Biochemist: The target is a bacterial peptide/nickel transport system ATP-binding protein: MADEATSGPLLELDRITQVFSTRRGEVRAVDDVTLRLGVGEVMCLVGQSGSGKSTTAKIASGLLRPSEGVVRFEGEDILGQRRPDKSRFKRFRRAVQYVHQDPYASLNPIQDVYSTLSAPLRRHGLVKNRSQARERVAELLAQVGLTPPETFMPKFPHQMSGGQRQRVAVARALTLEPRLIIADEATSMLDVSIRIGLLGMLTKLRTELGVGFMFITHDLAMAKYFGAEGDIAVMHEGKIVEYGPTLRVIGDPQDAYTQALLEAVPEADPDLARRKRAARTAAKAANADGAPASGAPAA

The starting design is an 82-residue minibinder: SEFEEEFKKLFEELVELFYKFLQTKDKKEEKKLYKEIKKLYKQLEKLYNEQVSSGGSISEETKQQMENVIPPQMKAARLYNQ

Folding the sequences together gives this model.
Amino acid sequence: MADEATSGPLLELDRITQVFSTRRGEVRAVDDVTLRLGVGEVMCLVGQSGSGKSTTAKIASGLLRPSEGVVRFEGEDILGQRRPDKSRFKRFRRAVQYVHQDPYASLNPIQDVYSTLSAPLRRHGLVKNRSQARERVAELLAQVGLTPPETFMPKFPHQMSGGQRQRVAVARALTLEPRLIIADEATSMLDVSIRIGLLGMLTKLRTELGVGFMFITHDLAMAKYFGAEGDIAVMHEGKIVEYGPTLRVIGDPQDAYTQALLEAVPEADPDLARRKRAARTAAKAANADGAPASGAPAA
Amino acid sequence: SEFEEEFKKLFEELVELFYKFLQTKDKKEEKKLYKEIKKLYKQLEKLYNEQVSSGGSISEETKQQMENVIPPQMKAARLYNQ
């Protein structure tokens, strides 16, 4: 009774290795990696470019078969030996949805938002008619903070900001009612104010819908924000070098690589850089002589 | 509009403070920034609610910014909870 399958991890990567063949020989992009993620949990996966984060994310989502190791979903090996069970794999691919770093890579530029969101609903038989499809699309748009929904339904990708396009990509992932969303650098192409807003929305999805997240990023401040109640895994040269509760790892890093990552200069933000320059200019004007112009707001 | 300019200024300040809060490892600084961010969020909320009450226009960008700034995650992200 209490020992039923629902008590184990939702997703398990068990000693995953991925080797790619290149002109210069073999590259071991992921090297003996084990990760577990429970229902409704957040796992942050961090490291520099080339650390194996994205390869690990693709394996976790079923987009890439690992060279070695096992991927288990709800306790079952979903990639199996030579041929995975098609029914089991289809269920896994529906339950685990991948959100790409660049929403233009995943959004069809000639489809409006309504078509983008309603197509998977119809394909999977989740809606019976146009009225039900429209109601579900409106609900999805509201869940990702694109309101009023009617304003967004006729828009094409080029008519939306990068942050709005990424919210549509998340809404599309939600159409199949996933158990887990893998967000692979999903905020890295956005300025920091848009990143914070998007991560706030993802937090609402987690708490209100119970959806788990694997959040892949090189920005430890964003991992601390989004993963504060979850775990963090630090990747270096294909390996996990540190793993544990997010706030413990960030507050008391044990591995030298983790310590070095936390001491790195924050990523430059064009909006913050412009604002800092404006504030410096205003301060110079104010310090010149306390002139009445110093009453102008520090922008 | 004057509302949009003032909201943008306060929001940008909030974002800057929040990023510093996420990066700091100094207990006193974290506690100070947390309090400062709470105060600024209340100012932002008051400004927003006054605009709603007066029937003034609010851009979609501003509505989304206000809806997705979540103080609970700020509390959860403290290294020093005491």

Where do they meet?

Structural biologist: Binder helices 1 and 3 lie against a largely helical surface that includes target V192, I196, A221, M222, K224 and Y225. Residues numbered above 82 are always the target's. All structures and outcomes here are computed, not measured. Each variant is compared with the parent, the best design so far.

Biochemist: What is the predicted consequence of E12W with L22Q?

Structural biologist: Greatly reduced binding, with no reliable pose. In helix 1, E12 has no lasting contact, whereas L22 rests against target A221, K224 and Y225. A polar amide plausibly suits that greasy spot poorly, though the tryptophan may share the blame.

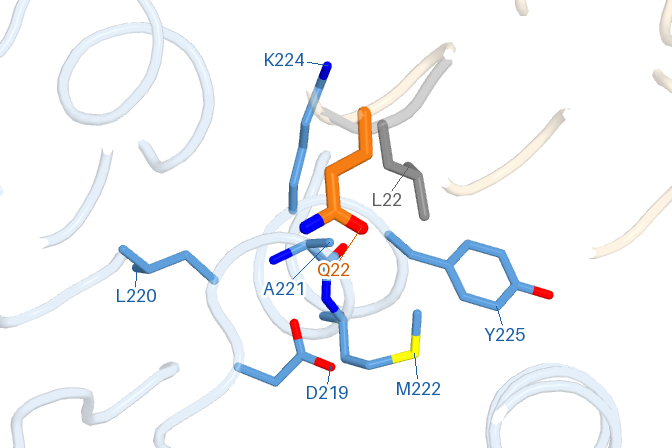
L22Q overlaid on the parent's pose near target A221, K224 and Y225, with the old side chain gray, the new one orange and target residues blue. Dashes in these pictures mark polar contacts in a single prediction; only those that persist from model to model count as bonds in the text.

Biochemist: Does E16N with Y19H make a better binder?

Structural biologist: No, a far worse one is predicted, and its placement is uncertain. E16 makes no stable contact, but Y19, also in helix 1, covers target V192, A221 and M222 and hydrogen-bonds to D219. The shorter, more polar histidine probably covers that patch less well.

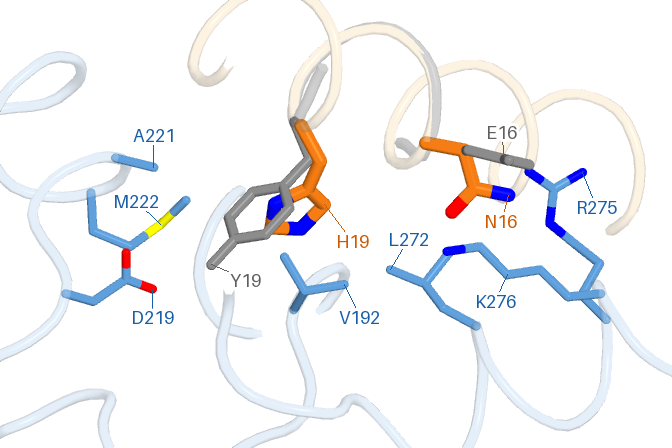
Y19H and E16N overlaid on the parent's pose, with target V192, D219, A221 and M222.

Biochemist: F18Y with R78W would impair recognition. True?

Structural biologist: True, severely so in the prediction, which finds no dependable pose. F18 in helix 1 lies against target I196 and Y225, while R78 in helix 3 only grazes L247. Burying an added hydroxyl could be costly, but I can't separate the substitutions.

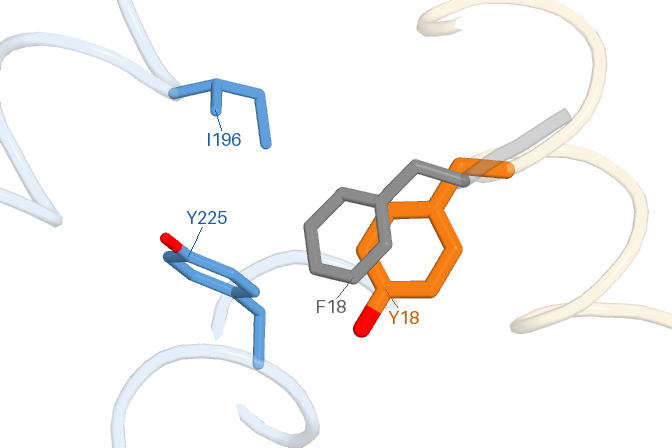
F18Y with target I196 and Y225.

Biochemist: How do K25R and A77W together affect binding?

Structural biologist: Predicted binding is greatly enhanced, and this becomes the parent. In the loop after helix 1, R25 keeps the lysine's contact with target L262, and its guanidinium adds a hydrogen bond to the I250 backbone. A77 skims the target; W77 has no lasting contact. The pose also shifts: binder N68, V69 and P72 gain packing on K204, G197 and G200, while Y19 loses its bond to D219. Neither substitution can take sole credit.

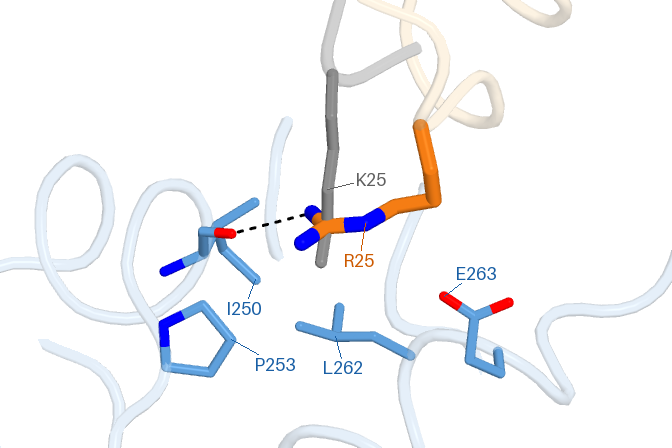
K25R with target I250, L262 and E263.

Biochemist: Is Y19L with E60P an improvement?

Structural biologist: No, it is predicted to be much worse. The parent's Y19 spans target V192, I196, A221, M222 and A268; leucine retains only V192, suggesting that hydrophobicity without the ring's reach is insufficient. Position 60 brushes T147 either way, although proline could disturb helix 3. Binder R25 and E29 also end up near like charges.

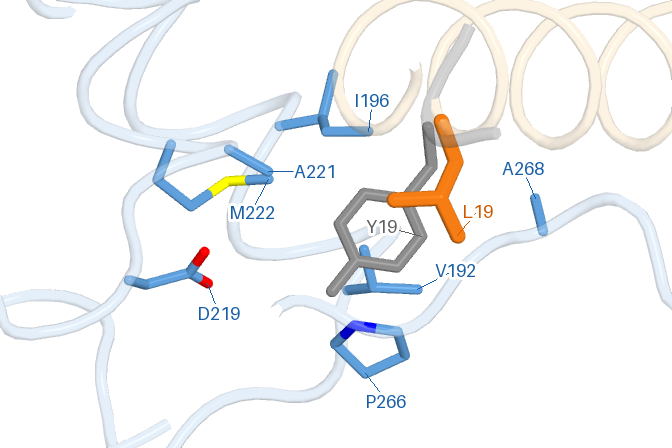
Y19L with target V192, I196, A221 and M222.

Biochemist: Would L22F alone impair recognition?

Structural biologist: Yes, badly, according to the prediction, and no convincing pose remains. Phenylalanine is hydrophobic too, so I infer that the space beside target A221, K224 and Y225 demands leucine's size and shape.

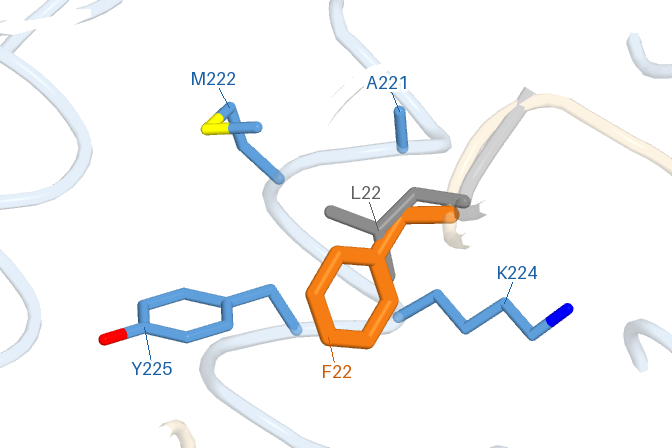
L22F with target A221, K224 and Y225.

Biochemist: Summarise the effect of E60Q with A76W.

Structural biologist: Sharply reduced predicted binding. In helix 3, Q60 makes fuller contact with target T147, and W76 trades alanine's contact with Y225 for A228 and L247. Meanwhile, binder N68 loses K204, and P72 loses G200 and T203. The bulky indole may be levering the helix away.

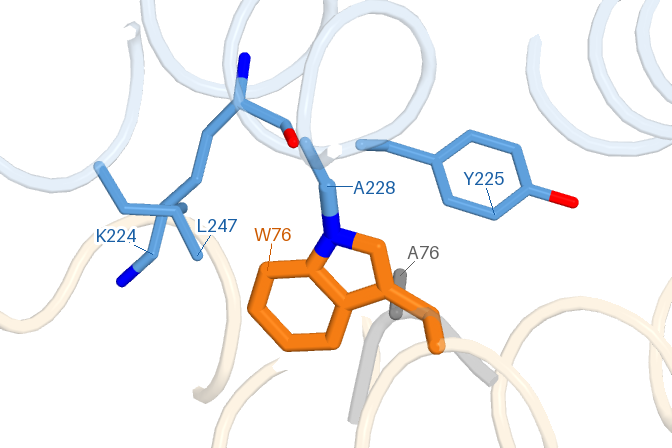
A76W with target Y225, A228 and L247.

Biochemist: Does Q64H make it bind better?

Structural biologist: No, far worse in the model. Q64 in helix 3 lightly touches target G145 and T147. Histidine hydrogen-bonds to R167 instead, while binder L79 loses L247. Those changes don't readily explain so large a drop.

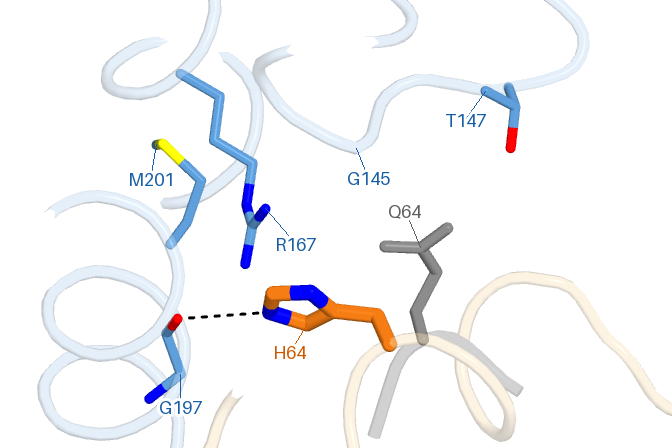
Q64H with target G145, T147 and R167.

Biochemist: Y19H with L22H would impair recognition. Is that so?

Structural biologist: Yes, the predicted loss is large, with no trustworthy pose. Both parent residues cover the nonpolar surface around target A221, where polar imidazoles are probably poor replacements.

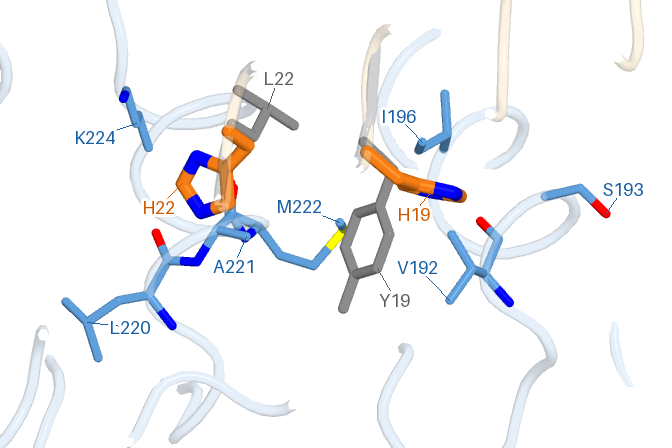
Y19H and L22H overlaid on the parent's pose, with target V192, A221, M222 and K224.

Biochemist: What follows from R25K with Y80V?

Structural biologist: Essentially unaltered predicted binding, so the parent stays. K25 keeps target L262 but loses the I250 backbone bond. Near the end of helix 3, V80 keeps K224 and L247 but gives up tyrosine's contact with A228 and its bond to the K224 backbone. Neither bond looks essential, which cautions against crediting arginine alone for the earlier gain.

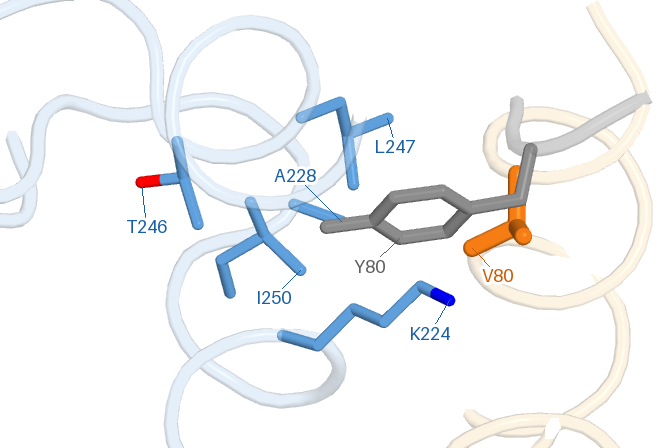
Y80V with target K224, A228 and L247.

Biochemist: Does Q73M give a better binder?

Structural biologist: Yes, the prediction improves, and it becomes the parent. Glutamine in helix 3 touches target I196; methionine reaches both I196 and Y225. A flexible, nonpolar chain likely fits that hydrophobic surface without the cost of burying an amide.

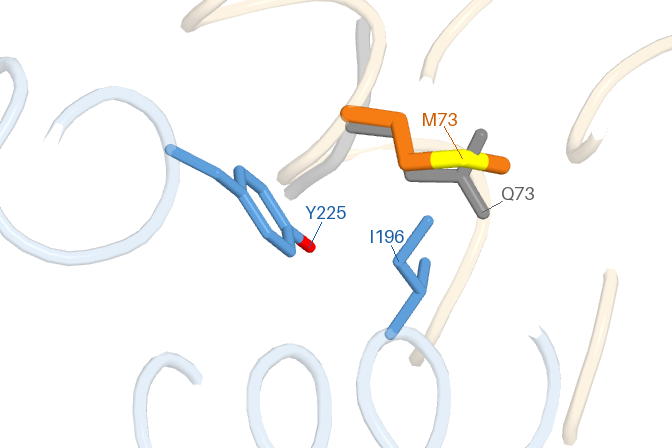
Q73M with target I196 and Y225.

Biochemist: E12Q would impair recognition. True?

Structural biologist: Not true; predicted recognition holds steady. Neither side chain engages the target consistently, so this charge seems dispensable. Binder R25 loses its I250 bond without apparent cost. The parent stays.

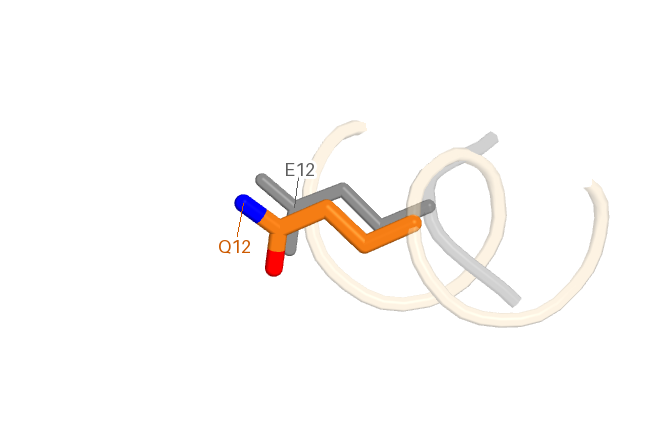
E12Q, with no target residue close enough to draw.

Biochemist: What does T24S do to binding?

Structural biologist: It is predicted to stay about the same, so we keep threonine. Either small hydroxyl residue in this loop only grazes target K224. The neighbouring R25 switches its backbone partner from I250 to L262.

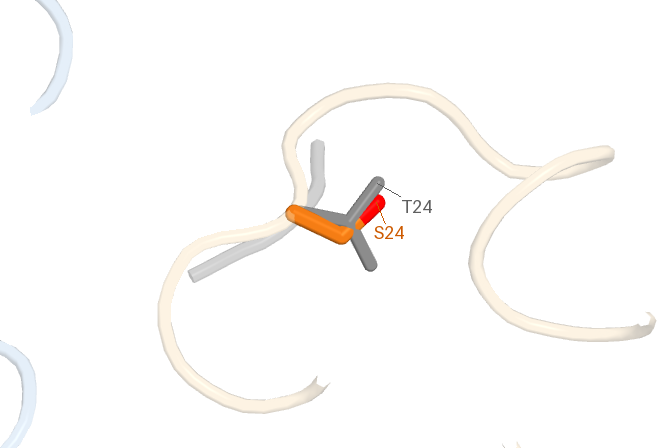
T24S, with no target residue close enough to draw.

Biochemist: Is the A76R variant a better binder?

Structural biologist: No, a worse one is predicted. Arginine keeps alanine's contact with target Y225, bonds to its backbone and reaches A228. But binder P72 loses G200 and T203, and K75 loses packing on E229. As with tryptophan, extra bulk here seems to unseat neighbouring residues.

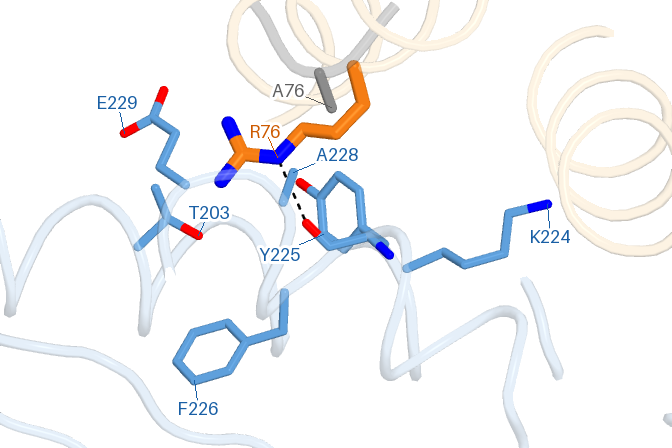
A76R with target Y225, A228 and E229.

Biochemist: Would E16K with P72S impair recognition?

Structural biologist: No, predicted recognition is about level, and neither is kept. Position 16 still has no regular partner. In helix 3, P72 touches target G200, T203 and Y225; serine retains only Y225 but hydrogen-bonds to it. Binder N68 loses a hydrogen bond to K204, so gains and losses may cancel.

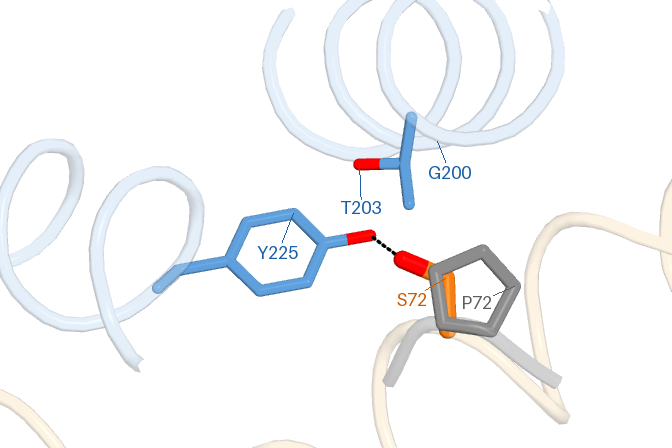
P72S with target G200, T203 and Y225.

Biochemist: And the consequence of P72S with W77A?

Structural biologist: Enhanced predicted binding, making this the parent. S72 again bonds to target Y225, and N68 again loses its K204 bond. Position 77 has no lasting contact either way. Replacing proline and removing an idle indole might help helix 3 settle, but the contacts don't explain why this pair fares better than the previous one.

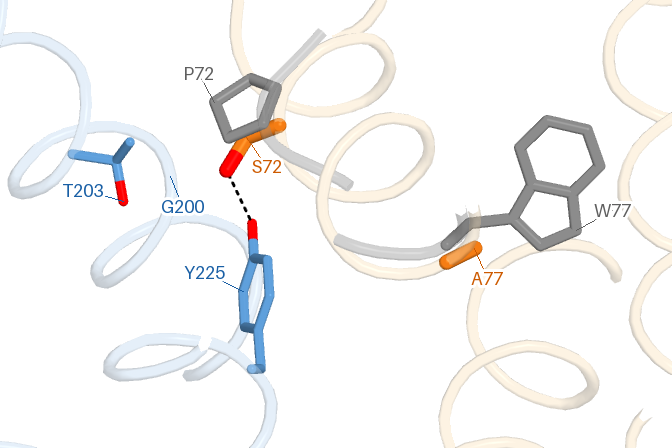
P72S and W77A, with target G200, T203 and Y225.

Biochemist: Does K75R improve the binder?

Structural biologist: No, it is predicted to be no different, and lysine stays. From helix 3, either positive side chain lies against target E229 and forms a salt bridge with it.

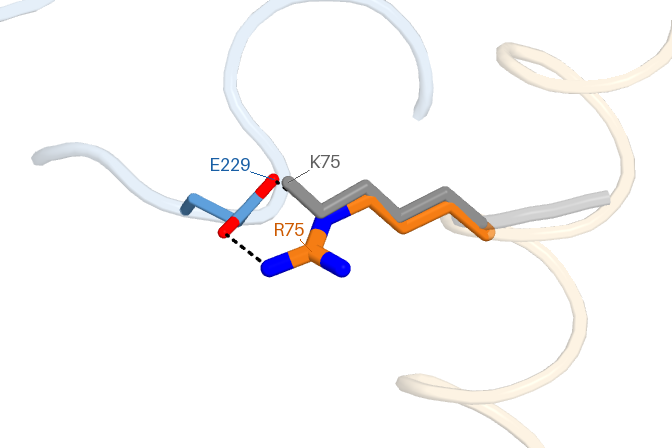
K75R with target E229.

Biochemist: Which design is best overall?

Structural biologist: The one carrying K25R, P72S and Q73M, with position 77 back to alanine. It has a confidently modelled interface and is predicted to bind far better than the start: SEFEEEFKKLFEELVELFYKFLQTRDKKEEKKLYKEIKKLYKQLEKLYNEQVSSGGSISEETKQQMENVIPSMMKAARLYNQ

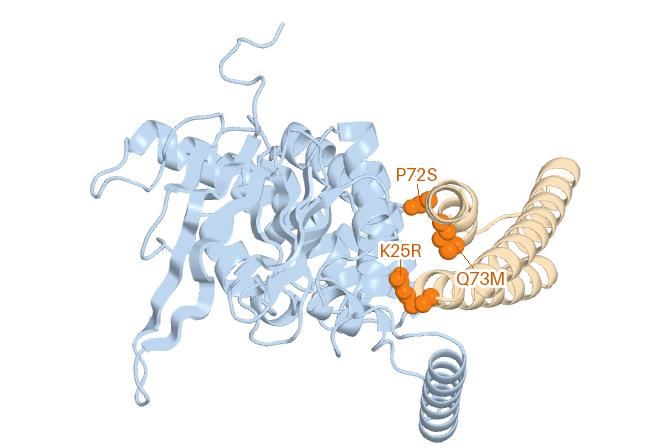
The final complex, with the target pale blue, the binder pale orange and side chains that differ from the start as orange spheres.

Biochemist: So what does this target want from a binder?

Structural biologist: The predictions favor a closely fitted hydrophobic core. From helix 1, that means phenylalanine at 18 against target I196 and Y225, tyrosine at 19 across V192, A221 and M222, and leucine at 22 beside A221 and K224, though only 22 is tested by itself. From helix 3, they favor methionine at 73 on I196 and Y225, and a small residue at 76.

Around that core, they favor glutamine at 64 near target G145 and T147, and accept either lysine or arginine at 75 opposite E229. Arginine at 25 and serine at 72 belong to the best design, but their individual contributions are unresolved. Positions 24 and 80 appear tolerant, as do modest changes at 12 and 16.

Avoid smaller or more polar replacements in the helix 1 core, a ring at 22, histidine at 64 and bulk at 76. An added hydrogen bond does not ensure better predicted binding, especially when nearby packing is lost.